The target is a protein of the C_GCAxxG_C_C family from Bacillota, a family named for a cysteine-containing sequence motif. The chain may be a single domain of a larger protein.

Target sequence: MGLSQKKEPEEEDMLRDNVKKYYLEQDYNCAETILRCIDEEYGIGLTEDDFKLVSAFGGGMGCGSSCGALCGAMAALGRLTVNTRAHATDGFKDTCADLVEAFRNKLGNTDCSELVKVYKKDDVRCLETVCLAADVFEEFYKKNVTK

The binding site has two characters. One side is acidic: Glu8, Glu10 and Asp13 lie near the start of the target chain, with Asp39, Glu40 and Glu41 on a helix close by. The other is more nonpolar, with Leu80, Phe92, Tyr141 and Val145 among its residues.

The binder is a nanobody, a single antibody domain that reaches its target mainly through three loops, CDR1, CDR2 and CDR3. Residues are numbered sequentially along each chain, not by an antibody scheme.

Starting design: DVQLVESGGGLVQAGGSLRLSCAASGFTIHRVRMYWGRQAPGKGREWVSGIKPHSGKTAYASSVKGRFTISRDNAKNTLYLQMNNLKPEDTALYYCVKRVVGPVPGTVKIRVVDYWGQGTQVTVSS

Backbone model:
């Protein structure tokens, strides 16, 4: 049992604040970037090997399929909410669907091939997509953290 | 077993300096959020300074910014707090804290749990 948690003045950092660092400066793909942002901000204890699990999601799994930033966020969802296994987690499937729906509502589509038509720019590539995905995940996180 | 052992506290005159250490075992300090907290007599616990996993980005409470420096030595698995220009209002029991974010078993809820060390006393005389 932990003691009463006091909100730190500096914990108001936005999840998106580190997207540019990982995505543009350190050249991680969108899935790697969002998972690294989540781990750095919330401290979920990932190792370097853990990040490799999402590397293949970049570029819509290389073929314009599901957005890599969404898939990276979904990996974080599992890590943060599943204690033993998905089927032992009440409401997990619905919660996964809720996160995807929030992403779709905010960004307009879940497919990389469609998102690039709207958000991709020559100089910053899919930076905006990853930043919006980070915003979606941050809102989800805040709704699901117990007090 | 997770252990956090603080040391380096003591009595110091205002304007002086102290360096606190926290020897951590049972986990790797650079993979989780770590922070220093303190509790002054008759007051609640207060967050003082934190360091983020991996990057080591630091943050400070406004009351200590510019005077205190948090750091870590990953090879020694040890967290530090360098305290300079100490003031009587810095008098407190100082705690090393590990922050864990993870699941509430059986649910989709996320919990934040802090593990506190025993603390080391800092007393600043005027």
């Amino acid at each position: 049992m932990g003691l009463s948690q006091k909100k730190e003045p500096e914990e108001e950092d936005m999840l998106r604040d580190n997207v540019k660092k990982y995505y543009l400066e350190q050249d991680y793909n969108c899935a790697e970037t969002i998972l690294r942002c989540i781990d750095e901000e919330y401290g979920i204890g990932l190792t370097e090997d853990d990040f490799k699990l999402v590397s293949a999601f970049g570029g819509g799994m290389g073929c314009g399929s599901s957005c890599g930033a969404l898939c990276g966020a979904m990996a974080a969802l599992g890590r943060l909410t599943v204690n033993t296994r998905a089927h032992a987690t009440d409401g997990f499937k619905d919660t996964c669907a809720d996160l995807v729906e929030a992403f779709r509502n905010k960004l307009g589509n879940t497919d990389c091939s469609e998102l690039v038509k709207v958000y991709k720019k020559d100089d910053v590539r899919c930076l905006e997509t990853v930043c919006l995905a980070a915003d979606v995940f941050e809102e989800f996180y805040k709704k699901n953290v117990t007090k | 077993d997770v252990q956090l052992v603080e040391s380096g506290g003591g009595l110091v005159q205002a304007g002086g300096s102290l360096r606190l250490s926290c020897a951590a075992s049972g986990f790797t300090i650079h993979r989780v959020r770590m922070y220093w907290g303190r509790q002054a007599p008759g007051k609640g616990r207060e967050w003082v300074s934190g360091i983020k996993p991996h990057s080591g980005k630091t943050a400070y409470a406004s009351s200590v910014k510019g005077r205190f420096t948090i750091s870590r030595d990953n090879a020694k698995n040890t967290l530090y707090l360098q305290m300079n220009n100490l003031k009587p209002e810095d008098t407190a029991l100082y705690y090393c804290v590990k922050r864990v974010v993870g699941p509430v078993p059986g649910t989709v809820k996320i919990r934040v749990v802090d593990y506190w060390g025993q603390g080391t006393q800092v007393t600043v005389s005027s």

Every structure and every binding outcome here comes from computation; nothing has been tested at the bench. Each new design is compared with the working design, the best so far, which at first is the starting design.

## R31K/K52L

Two substitutions change the binder's positively charged residues. Arg31, in CDR1, pairs backbone to backbone with the target's Gly45 and packs against Thr47. Lys52, in CDR2, forms salt bridges with the target's Asp13 and Glu41 and lies against Glu40.

This design comes out behind in the prediction, so the working design stays as it was. Lys31 and Leu52 both make only light contact. Leucine has no charge to offer the acidic residues around position 52, which probably contributes to the loss.

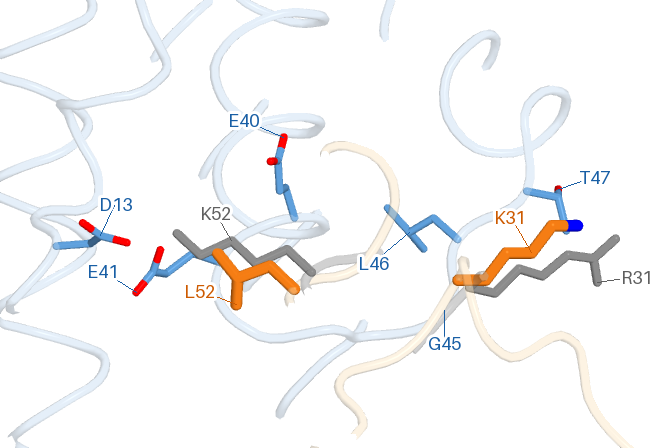
Close-up of R31K/K52L, with the old side chains in gray, the new ones in orange and target residues, including Asp13, Glu41 and Thr47, in blue. Dashes in these pictures mark polar contacts in a single prediction; the text counts only contacts that most of the models share.

## T107S/I110T

Both substitutions fall in CDR3. Thr107 lightly touches the target's Thr81, Thr89 and Asp90. Ile110 is much more engaged: its side chain packs among Leu80, Thr81, Tyr141, Asn144 and Val145, while its backbone bonds with Asn144 and Thr146.

The new pair is expected to be a weaker binder, and neither substitution is kept. Thr110 still packs on Leu80 but loses its contacts with Tyr141 and Val145. A smaller, more polar side chain likely suits this nonpolar pocket less well.

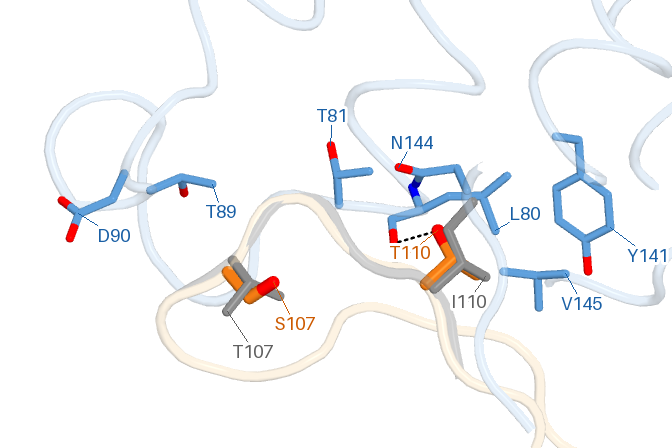
Close-up of T107S/I110T beside the target's Leu80, Thr81, Tyr141 and Val145.

## R33K/T107V/V108A

Arg33, in CDR1, hydrogen-bonds to the backbone of the target's Glu41 and packs on Tyr42. Thr107 makes the light contacts described above, and Val108, its CDR3 neighbor, packs on the target's Gly91, Phe92 and Thr95.

This design ranks higher, and all three substitutions carry forward. Lys33 keeps the positive charge and both of the arginine's contacts. Val107 touches the same residues as before, while Ala108 gains backbone pairing with Asp90. That pairing may help, but the three changes cannot be separated.

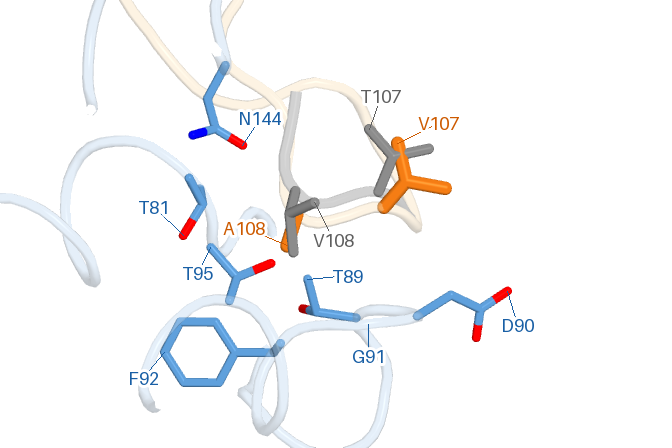
Close-up of T107V and V108A near the target's Asp90, Phe92 and Thr95.

## R99G/I110G

Two CDR3 side chains are removed. In the working design, Arg99 only lightly touches the target's Gly43, while Ile110 still fills its pocket around Leu80, Tyr141 and Val145.

Predicted affinity is far lower, and the working design stands. Gly110 still pairs through its backbone with Asn144 and Thr146, but the side-chain packing is gone. Losing that nonpolar contact is a likely cause, though Arg99 changed too.

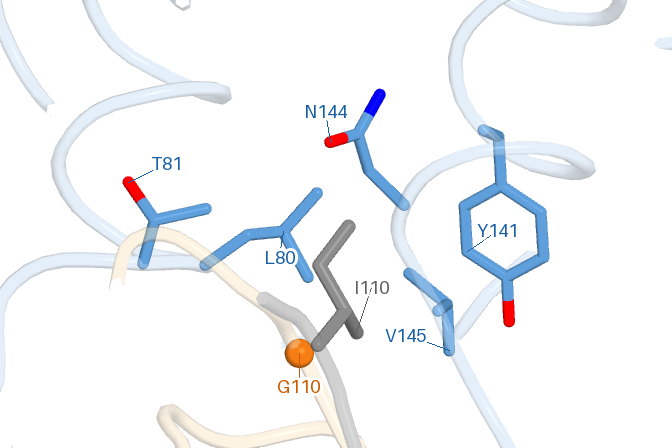
Close-up of I110G, with the target's Leu80, Thr81, Tyr141, Asn144 and Val145.

## P53L/P105F

Each substitution replaces a proline with a larger nonpolar residue. Pro53, in CDR2, packs on the target's Glu40 and Gly43. Pro105, in CDR3, makes light contact with Asn83.

The result is a predicted loss, and both prolines stay. Leu53 moves its contact to Asp39, and Phe105 now packs on Asn83. Contacts are gained as well as lost, so they don't explain the result.

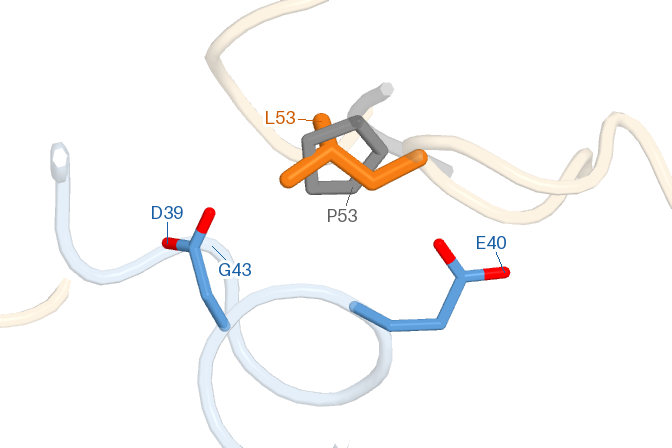
Close-up of P53L near the target's Asp39, Glu40 and Gly43.

## K52Q/G106D

Lys52 holds its salt bridges with the target's Asp13 and Glu41. Gly106, in CDR3, pairs backbone to backbone with Asp90.

This one ranks lower, and the working design is unchanged. Gln52 bonds to the backbone of Glu41 but cannot form salt bridges. Asp106 keeps the backbone pairing, yet it sets a negative charge near the target's Asp90. Both changes make the charges less complementary, a plausible reason for the drop.

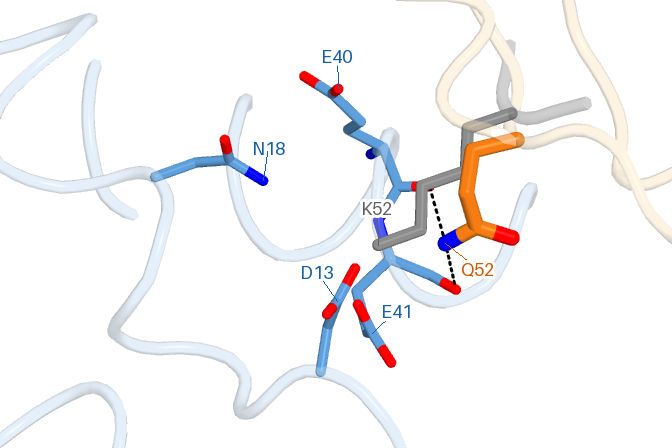
Close-up of K52Q beside the target's Asp13, Glu40 and Glu41.

## R31I/H54R

Arg31 now packs only on the target's Thr47. His54, in CDR2, hydrogen-bonds to Asp39.

Here the design comes out ahead in the prediction, and both substitutions join the working design. Ile31 makes only light contacts. Arg54 does far more: it forms salt bridges with Asp39 and Glu48, bonds to the backbone of Leu46 and packs on Phe51, despite sitting close to the target's own positive Arg36. The new salt bridges probably help, although position 31 changed at the same time.

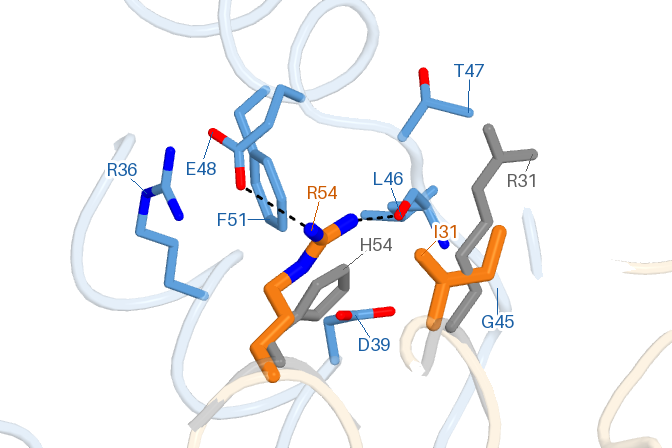
Close-up of R31I/H54R, with the target's Asp39, Leu46, Glu48 and Phe51.

## V112E/D114Y

Both positions lie late in CDR3. Val112 lightly touches the target's Tyr141 and Val145, and Asp114 brushes against Met1.

Predicted affinity is about the same, so the working design is kept without these changes. Glu112 hydrogen-bonds to Tyr141, and Tyr114 reaches Glu8 with another hydrogen bond. The added contacts bring no predicted gain, and the model doesn't show why.

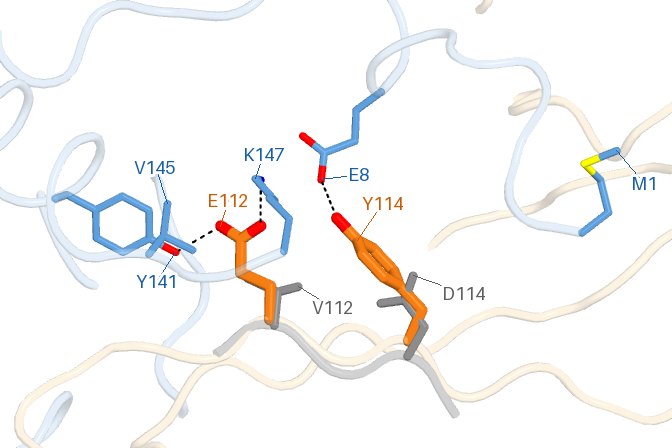
Close-up of V112E/D114Y near the target's Met1, Glu8, Tyr141 and Val145.

## G102R/V104I/G106N

Three CDR3 residues grow larger. Gly102 lightly touches the target's Leu80, Val104 lightly touches Thr146, and Gly106 pairs through its backbone with Asp90.

Taken together, they are expected to make a weaker binder, and none is adopted. Arg102 gains nothing of note, Ile104 packs more firmly on Thr146, and Asn106 keeps its pairing. The contacts leave this loss unexplained.

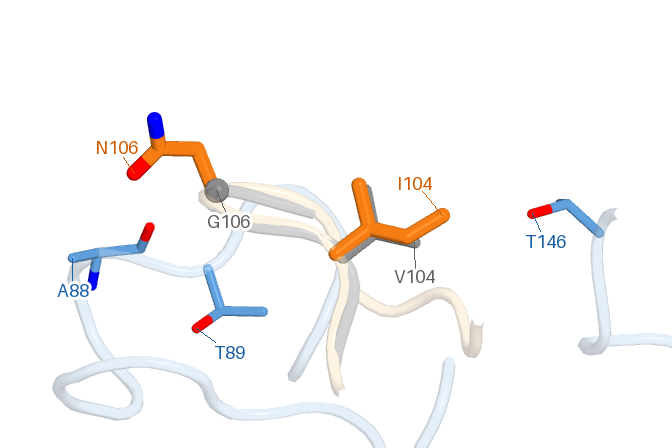
Close-up of V104I and G106N beside the target's Ala88, Thr89 and Thr146.

## K52R/P103L

K52R swaps one positive residue for another at the site of the salt bridges with the target's Asp13 and Glu41. Pro103, in CDR3, packs across Leu80, Thr81, Val82 and Asn83.

The design falls far behind in the prediction, and the working design holds. Arg52 keeps both salt bridges and adds a bond to the backbone of Glu11, while Leu103 loses only its packing on Leu80. These modest shifts don't account for so large a drop.

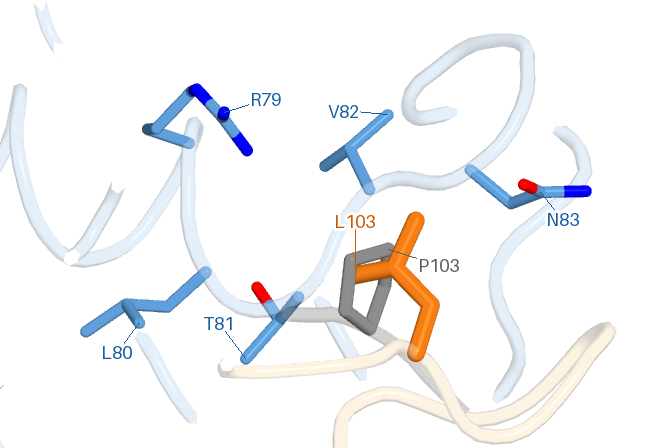
Close-up of P103L against the target's Leu80, Thr81, Val82 and Asn83.

## R99K/D114Y

D114Y returns, this time with R99K. Arg99 lightly touches the target's Gly43, and Asp114 sits near Met1.

A predicted gain follows, and both substitutions carry forward. Lys99 forms a salt bridge with Glu8, while Tyr114 hydrogen-bonds to and packs on the same residue. Exchanging an acid for tyrosine beside Glu8 also removes a like charge. That may help, but the credit can't be divided between the two.

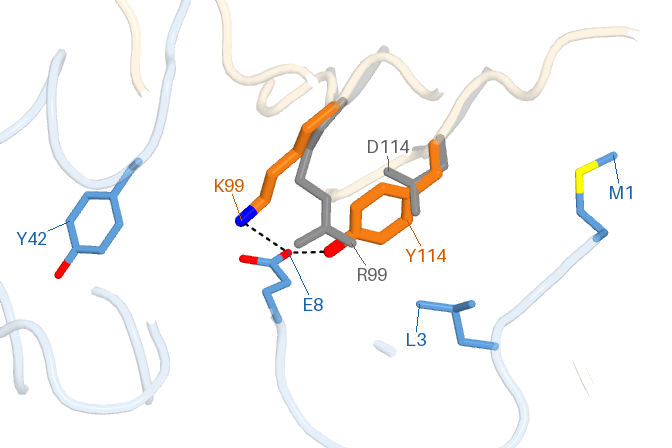
Close-up of R99K/D114Y around the target's Met1, Glu8 and Tyr42.

## P53G/V101Y/G102R

Pro53 packs on the target's Glu40. Val101, in CDR3, packs among Ile44, Leu80 and Tyr141, and Gly102 lightly touches Arg79 and Leu80.

Predicted affinity is much lower, and all three original residues remain. Gly53 has no steady contact with the target. Tyr101 packs on Tyr42 and Tyr141 but leaves Ile44 and Leu80, and Arg102 still adds little. Lost nonpolar packing around position 101 is one possible reason among three changes.

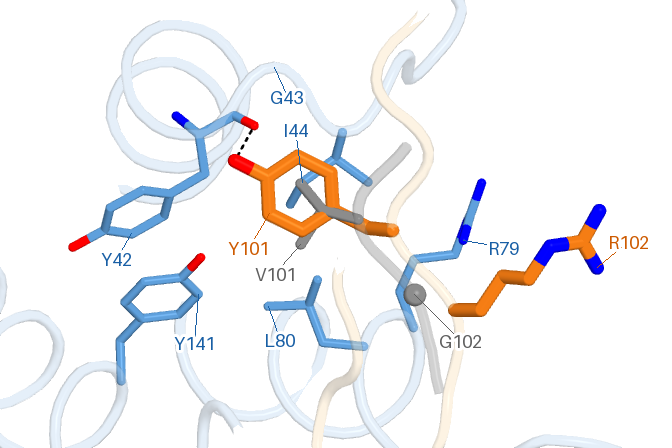
Close-up of V101Y/G102R near the target's Tyr42, Ile44, Leu80 and Tyr141.

## I31T/V107T

Ile31 packs on the target's Gly45. Val107 lightly touches Thr81, Thr89 and Asp90.

This version ranks lower, so isoleucine and valine stay. Thr31 keeps its packing and even gains backbone pairing with Gly45, while Thr107 touches the same residues as valine did. Nothing in these direct contacts accounts for the loss.

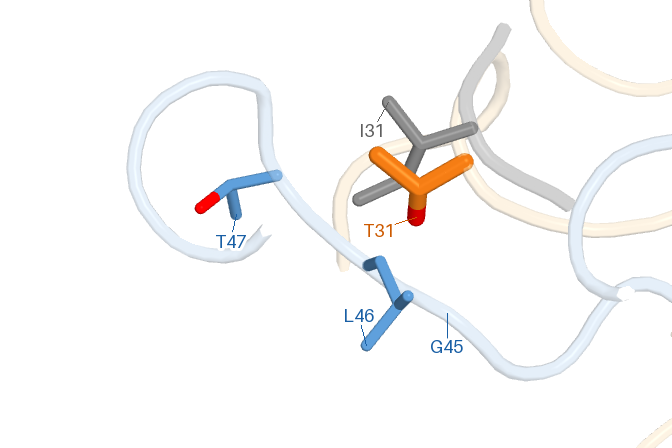
Close-up of I31T beside the target's Gly45, Leu46 and Thr47.

## I31S/Y114F

Ile31 again packs on the target's Gly45. Tyr114 both hydrogen-bonds to and packs on Glu8.

The pair comes out behind in the prediction, and the working design is retained. Ser31 still packs on Gly45 and gains a bond to the backbone of Leu46. Phe114 still packs on Glu8 but has no hydroxyl with which to keep the hydrogen bond, a likely part of the loss.

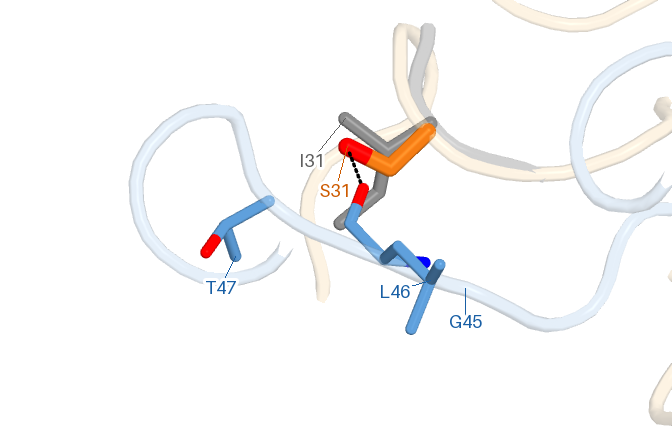
Close-up of I31S near the target's Gly45, Leu46 and Thr47.

## K99L/P103Q/I110L

Lys99 forms its salt bridge with the target's Glu8. Pro103 packs along Leu80 to Asn83, and Ile110 packs on Leu80, Tyr141, Asn144 and Val145.

This design is expected to be a far weaker binder, and none of its substitutions is kept. Leu99 cannot form the salt bridge. Gln103 bonds to the backbone of Arg79 and Val82 but no longer packs on Leu80, and Leu110 loses its packing on Asn144. The lost charge pairing probably matters, though its share is unknown.

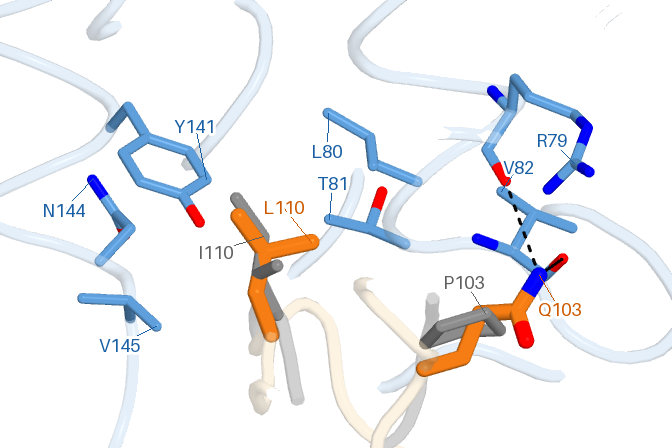
Close-up of P103Q/I110L, with the target's Arg79, Leu80, Tyr141 and Asn144.

## The final design

The best design overall is the one formed by R99K/D114Y. It carries seven substitutions relative to the start: R31I, R33K, H54R, R99K, T107V, V108A and D114Y. Its predicted affinity is far higher than that of the starting design.

Final design: DVQLVESGGGLVQAGGSLRLSCAASGFTIHIVKMYWGRQAPGKGREWVSGIKPRSGKTAYASSVKGRFTISRDNAKNTLYLQMNNLKPEDTALYYCVKKVVGPVPGVAKIRVVYYWGQGTQVTVSS

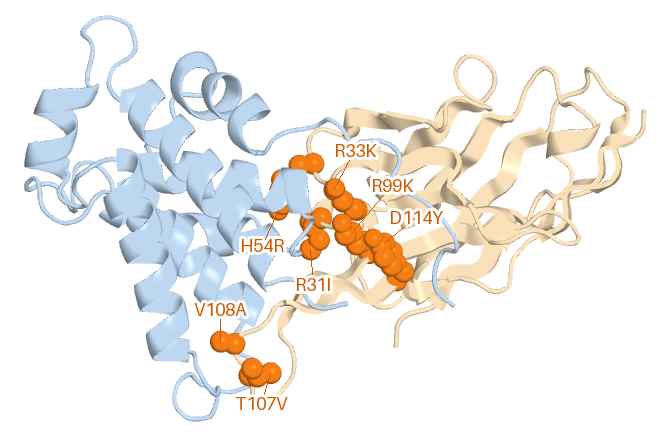
The whole final complex, with the target in pale blue, the binder in pale orange and the side chains that differ from the start as orange spheres.

## What this target wants from a binder

The predictions favor positive charge facing the target's acidic side. Lys52 sits between Asp13 and Glu41, and leucine, glutamine and even arginine there all appear in lower-ranked designs. Arg54 suits Asp39 and Glu48, and Lys99 suits Glu8. Tyr114, able to both pack and hydrogen-bond, is favored beside Lys99.

On the nonpolar side, Ile110 is the anchor: threonine, glycine and leucine all belong to designs that lose ground. Pro103 and Val101 support it. Isoleucine is favored at position 31 and valine at 107, though their contacts don't show why.

The predictions advise against uncharged replacements at 52, shrinking the side chain at 110, replacing Pro53 or Pro103, and adding side chains at Gly102 or Gly106. Because every design combined substitutions, these are leanings for single positions, not proven rules.